Designing a minibinder against an EVE domain-containing protein

The target, an EVE domain-containing protein from Caldiarchaeum subterraneum: MGFWIFVVKDHVHGKEVIPAGAIASERVKHGFWLVSSRIAAMKELAEGGSAIFFSTGSEGRLFIGEGVFSQPPMPITDEMRFHIKGYPSEKLTHFIKLDMARLWTTPIKLEEVLENLSFIKNKLRWYGYFRGSVRKIPEQDYQYLVSAASSQS

The starting design, an 88-residue minibinder: DEYFDGYFDEEEEEEIERLFRRVLATGDPEVLREFGNVMSDIYSLFDEEIELTPETAEVRIEELRKKYAGTRVKELADLGSEFLRRRV

In silico complex, binder last:
Amino acid sequence: MGFWIFVVKDHVHGKEVIPAGAIASERVKHGFWLVSSRIAAMKELAEGGSAIFFSTGSEGRLFIGEGVFSQPPMPITDEMRFHIKGYPSEKLTHFIKLDMARLWTTPIKLEEVLENLSFIKNKLRWYGYFRGSVRKIPEQDYQYLVSAASSQS
Amino acid sequence: DEYFDGYFDEEEEEEIERLFRRVLATGDPEVLREFGNVMSDIYSLFDEEIELTPETAEVRIEELRKKYAGTRVKELADLGSEFLRRRV
């Protein structure tokens, strides 16, 4: 069972920019997440785990919620793409069913916790640690973020 | 160090590194933070979650350049916009 950051970004659809927070809210409401990653990370995700949701884009860089998953990522079918309301792009290839998911009342700004996150070893180049849709993190960073979220609400 | 940085070729990385060294030389933590914010925005545009067409790329470029207009990190935003245009 691993600990992860699941990343969501703004989505451009035609002339409209859909904020990452709205996308995350829709995914959490319907109990899923969307990912694309290398085969090795997909195999690790298949073991289940816990995730912190991280949004980036026009609303800034925020840790916004948490979820738990126990089932492997499943490929997104064409039929599912037609019905998915969590704003899939063609580059997102799999969905993950969330056994539990919630958005925190008060999101945590990355800048407020950056110095405390052990997975961000190069604090000057922090932005390189949030690329892609998923990133594995140590349990201690997961627990820190969940604890920090609880203290703020 | 385990961060992912595979979007840029060697010449592009050198241009980014030159700007990064200039920002470090200012000794100003606010400019360094703004540099990180620009890089984060650029990475989001190159990420797998964003579908880029010429039309959507220009929308995002205009937003990026507007956001950092008049800041000491404007040159990085302009550079990232140029790199994005090369991909579309």

The site combines a helical turn of the target (Trp126 to Tyr129), its flanking loops (Leu124, Arg125, Arg131) and strand residues such as Lys9, Val12 and Arg61. Many of its side chains are basic. The binder meets it with an N-terminal loop, three helices and the loop after helix 2. All structures and effects here come from prediction, and no binding has been measured. Each candidate is compared with the reference, the best design up to that point.

1. G36Y is predicted to weaken binding greatly. Gly36, in the binder's helix 2, only grazes the target's Trp126 and Tyr127. With tyrosine there, the complex cannot be modelled reliably. The helix probably passes too close to the target to leave room for a ring.

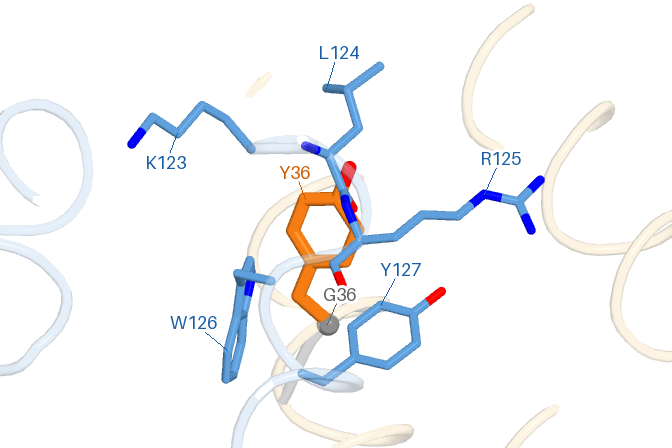
G36Y overlaid on the reference pose near target Trp126 and Tyr127, with the old residue gray, the new one orange and the target's residues blue. These views use one predicted model apiece and draw its polar contacts as dashes; some don't hold up in repeat predictions, and the text doesn't count them.

2. Y3D is expected to reduce affinity. Tyr3, in the binder's N-terminal loop, lies against the target's Gly128 and Tyr129. Aspartate instead forms a salt bridge with target Lys121 and a backbone hydrogen bond to Arg135, while binder Phe20 loses contact with target Arg125. The new polar links apparently do not repay the lost packing.

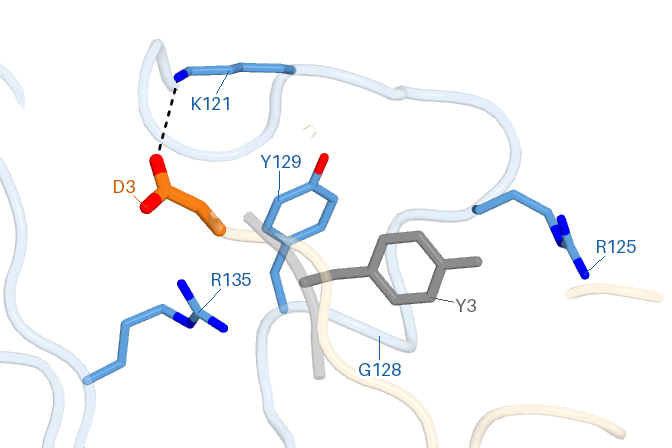
Y3D with target Lys121, Gly128, Tyr129 and Arg135.

3. With S40T, predicted binding weakens sharply. The binder's Ser40, in helix 2, sits against the target's Arg61 and Trp126, and the threonine candidate has no dependable placement. Threonine keeps the hydroxyl but adds a methyl branch, which may crowd this spot or suit the helix less well.

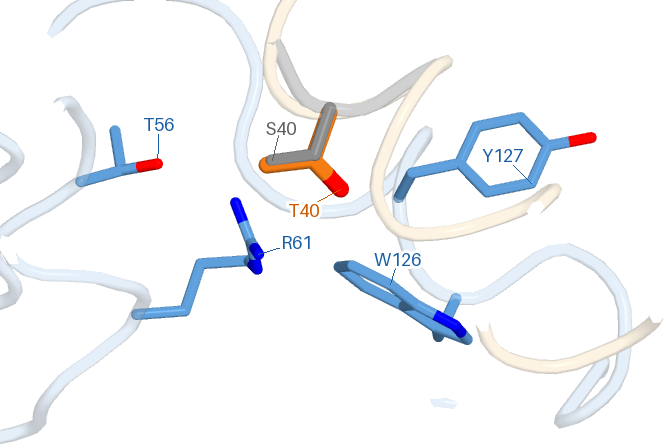
S40T overlaid on the reference pose near target Thr56, Arg61 and Trp126.

4. E17L is expected to reduce affinity severely. Glu17, in the binder's helix 1, forms a salt bridge with the target's Arg125. Leucine cannot pair with that charge, and the binder's position becomes uncertain, suggesting that the bridge helps to anchor it.

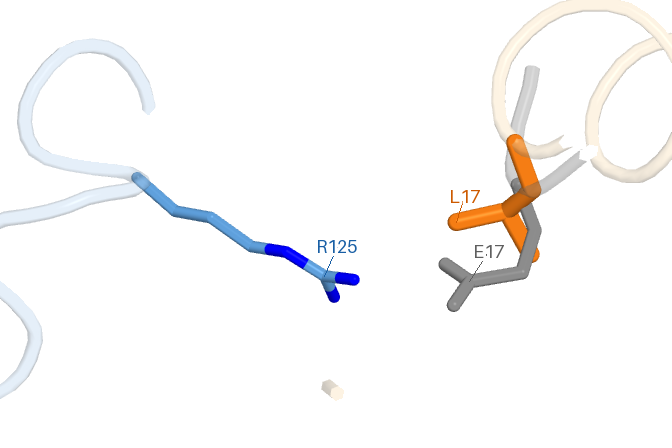
E17L with target Arg125.

5. R33E is predicted to weaken binding. The binder's Arg33, in helix 2, makes only marginal contact with the target's Glu111, but glutamate brings two negative charges together and probably causes repulsion. Elsewhere, binder Thr56 gains contact with target Gly14, and binder Ser44 loses contact with target Lys9. Even a basic site has places that appear ill suited to an acid.

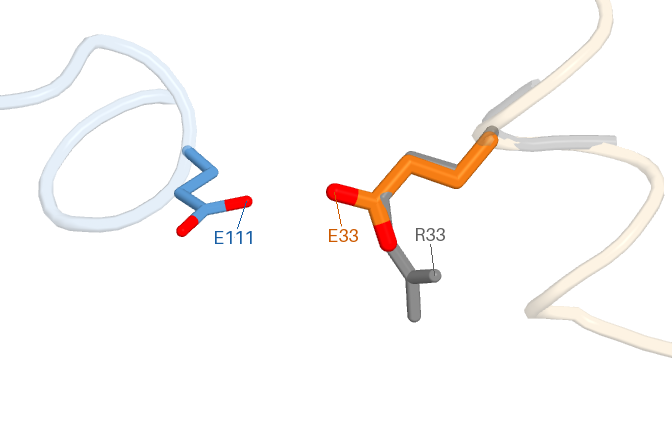
R33E with target Glu111.

6. A large drop in affinity is expected from I50K. Ile50, in the binder's loop after helix 2, just brushes the target's Asp10 and Lys91, and lysine finds no lasting partner. Binder Asp47 gains a backbone hydrogen bond to Lys91, but binder Glu49 loses its hold on target Ser89 and Leu92. A positive charge here may unsettle the loop.

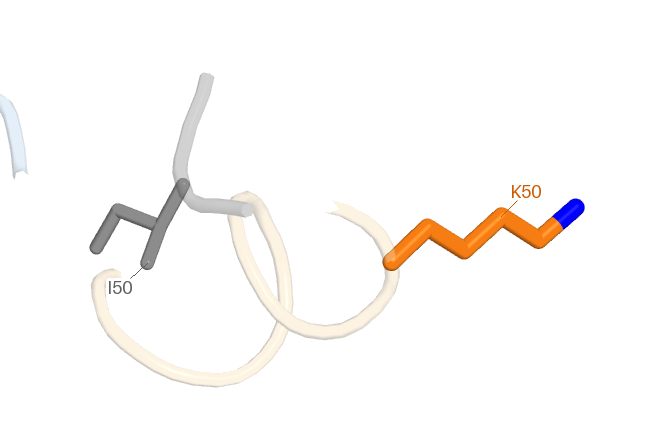
I50K with the earlier binder overlaid on the new pose and no target residue near enough to draw.

7. Y43V is predicted to weaken binding greatly. Tyr43, in the binder's helix 2, rests against the target's Tyr127, Gly128 and Arg131. The valine candidate yields no trustworthy complex. A short, branched side chain presumably cannot cover the surface that the ring spans.

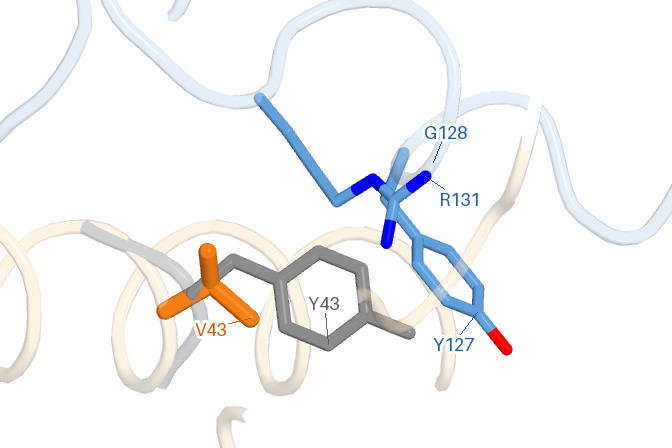
Y43V with target Tyr127, Gly128 and Arg131.

8. T56E is expected to enhance affinity. The binder's Thr56, in helix 3, touches the target's Val12. Glutamate keeps that contact and, probably through its longer reach, adds a hydrogen bond to the backbone of target Gly14. Binder Ser40 also gains a hydrogen bond to the target's own Thr56, and binder Glu51 no longer sits close to the like-charged target Glu90. This candidate becomes the reference.

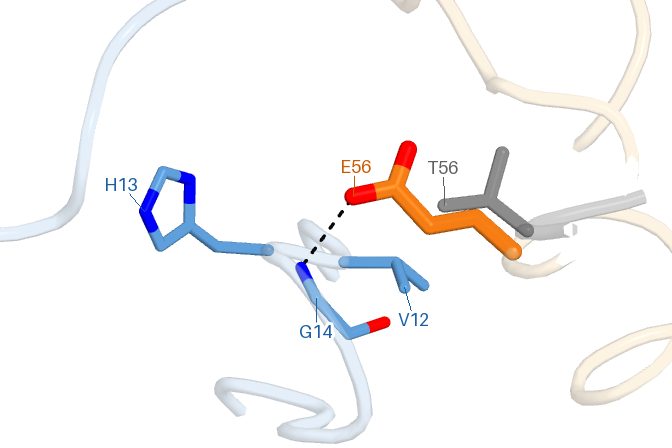
T56E with target Val12, His13 and Gly14.

9. For E49P, the prediction is much weaker binding. In the reference, the binder's loop residue Glu49 contacts the target's Ser36 and Leu92, hydrogen-bonds to Ser133 and binds Ser89 through its backbone. With proline, no convincing arrangement emerges. Proline removes the carboxylate and the backbone NH and also stiffens the loop, so several causes are possible.

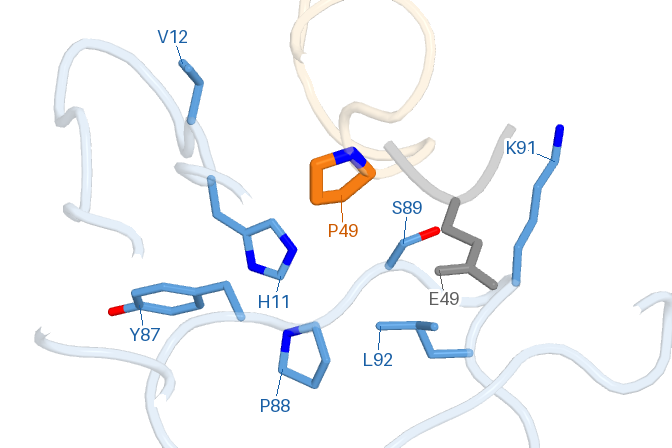
E49P overlaid on the reference pose near target Ser89, Lys91 and Leu92.

10. Y3L is expected to reduce affinity steeply. The binder's Tyr3 now lies along the target's Arg125 and Gly128, and leucine leaves the docking unresolved. Together with Y3D, this suggests that the position benefits from tyrosine's flat ring or its hydroxyl, and that hydrophobicity alone is not enough.

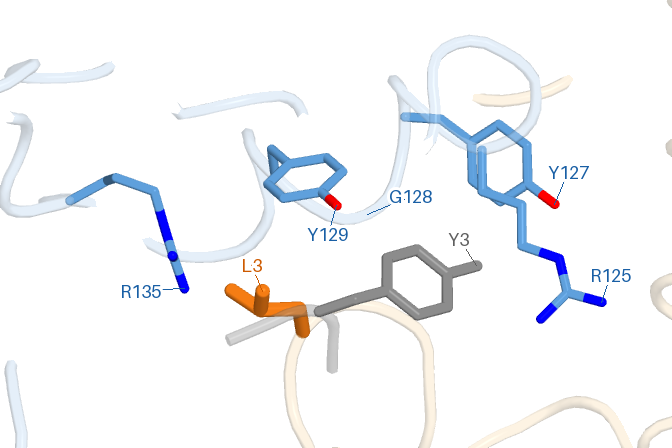
Y3L with target Arg125, Gly128 and Tyr129.

11. K67M is predicted to strengthen binding. Lys67, in the binder's helix 3, holds a positive charge near the target's Arg61. Methionine, similarly long but neutral, settles against target Ser58 and likely relieves that repulsion. Binder Asp5 gains packing and a salt bridge with target Arg131 as binder Phe4 loses a backbone hydrogen bond to it, and binder Phe20 meets target Leu124. The new reference is T56E/K67M.

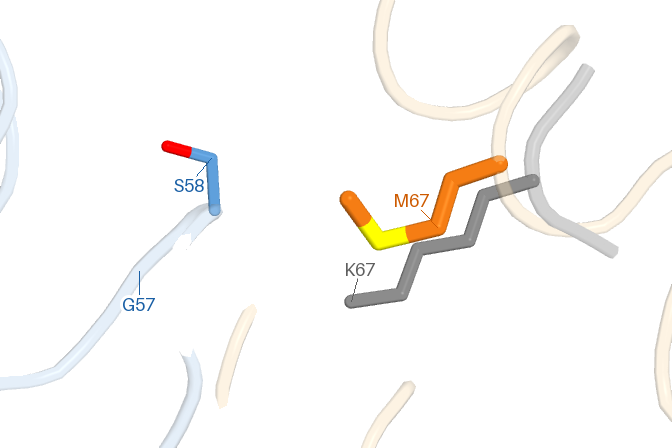
K67M with target Gly57 and Ser58.

12. Affinity is expected to rise with I50M. In this reference the binder's Ile50 has no persistent target contact, whereas methionine reaches the target's His11, although binder Asp5 loses its packing against target Arg131. Lysine is also long and flexible, so the contrast with I50K suggests that the extra reach needs to be nonpolar. The change joins the reference.

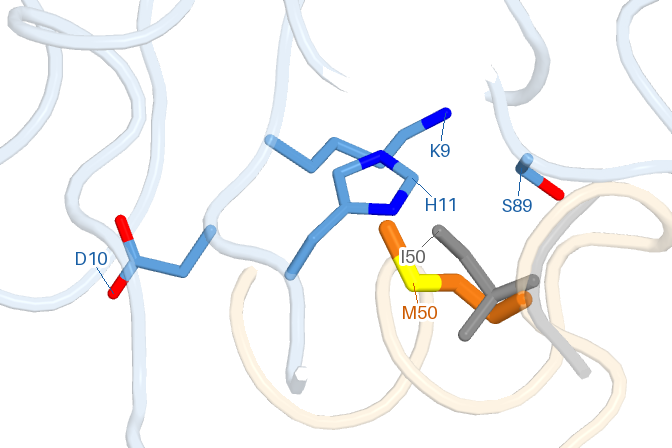
I50M with target Lys9, Asp10, His11 and Ser89.

13. E51K leaves predicted binding about the same. The binder's loop residue Glu51 lies against the target's Lys91 and forms a salt bridge with it. Lysine keeps the contact without the bridge, and binder Asp47 loses its packing against target Lys9. The bridge at position 51 seems to contribute little, and the reference keeps Glu51.

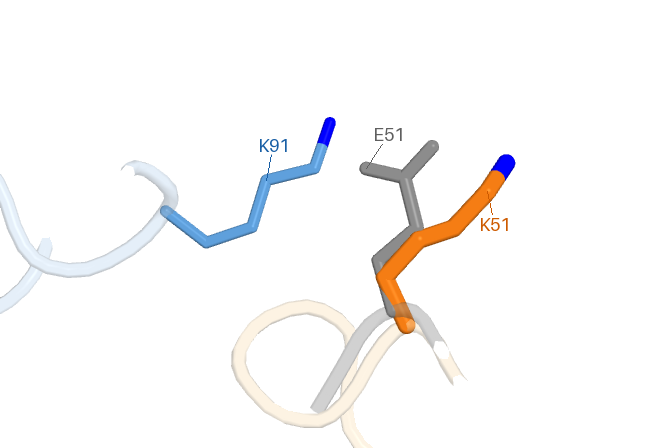
E51K with target Lys91.

14. D41E is predicted to weaken binding substantially. Asp41, in the binder's helix 2, forms a salt bridge with the target's Arg61. Glutamate retains it, touches target Gly57 and hydrogen-bonds to that residue's backbone, while binder Glu49 gains contact with target Gly132 and Ser133. These contacts do not explain the loss.

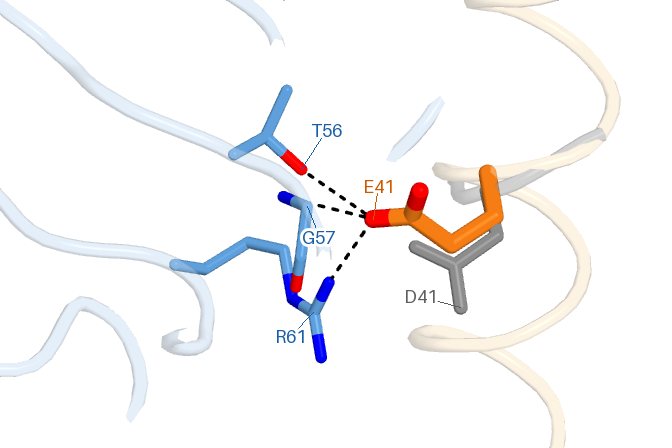
D41E with target Thr56, Gly57 and Arg61.

15. E49A is expected to reduce affinity greatly. The binder's Glu49 contacts the target's Leu92 and makes a backbone hydrogen bond to Ser89, and alanine sustains neither. Binder Asp47 trades packing against target Lys9 for a backbone hydrogen bond to Lys91, and binder Glu51 loses its bridge to Lys91. Binder Ser40 gains contact with target Arg61, but binder Arg21 comes near the like-charged target Arg125. Since alanine has an ordinary backbone, this result and E49P together suggest that the glutamate side chain helps position the loop.

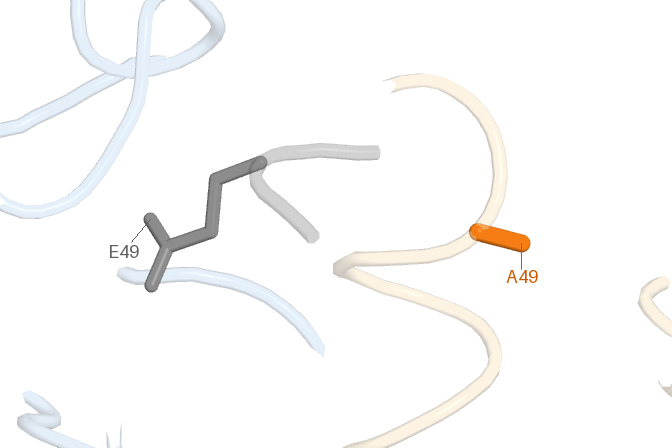
E49A with the earlier binder overlaid on the new pose and no target residue near enough to draw.

The best design overall is I50M/T56E/K67M: DEYFDGYFDEEEEEEIERLFRRVLATGDPEVLREFGNVMSDIYSLFDEEMELTPEEAEVRIEELRKMYAGTRVKELADLGSEFLRRRV

Its interface is modelled with confidence, and it is predicted to bind far more strongly than the starting design.

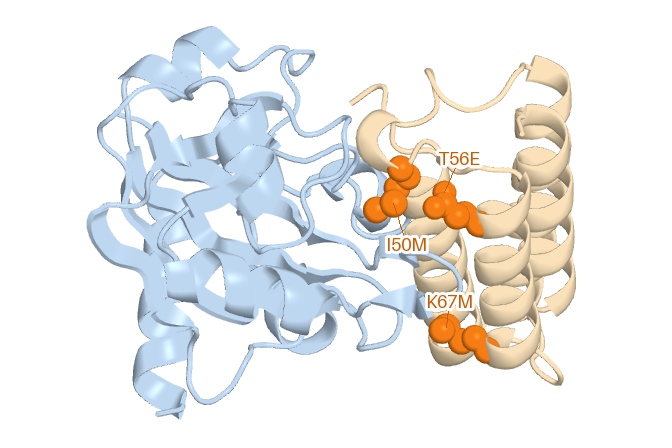
The final complex, with the target pale blue, the binder pale orange and the side chains that differ from the start as orange spheres.

For this target, the predictions favor a binder whose helix 2 keeps small residues, Gly36 and Ser40, facing the target's Trp126, with tyrosines at binder positions 3 and 43 beside target Gly128. They favor binder Glu17 opposite target Arg125, the short Asp41 opposite target Arg61, and Glu49 beside target Ser89 and Leu92. Around these, the modelled gains come from long side chains: binder Glu56 by the target's Val12 and Gly14, and neutral Met50 and Met67 against target His11 and Ser58. Binder position 51 tolerates either glutamate or lysine.

The predictions argue against adding bulk at binder positions 36 and 40, lengthening Asp41, replacing either tyrosine with a smaller residue, or removing the acids at 17 and 49. They also disfavor lysine at 50 or 67, and glutamate at 33, where arginine pairs with the target's Glu111 in the final model.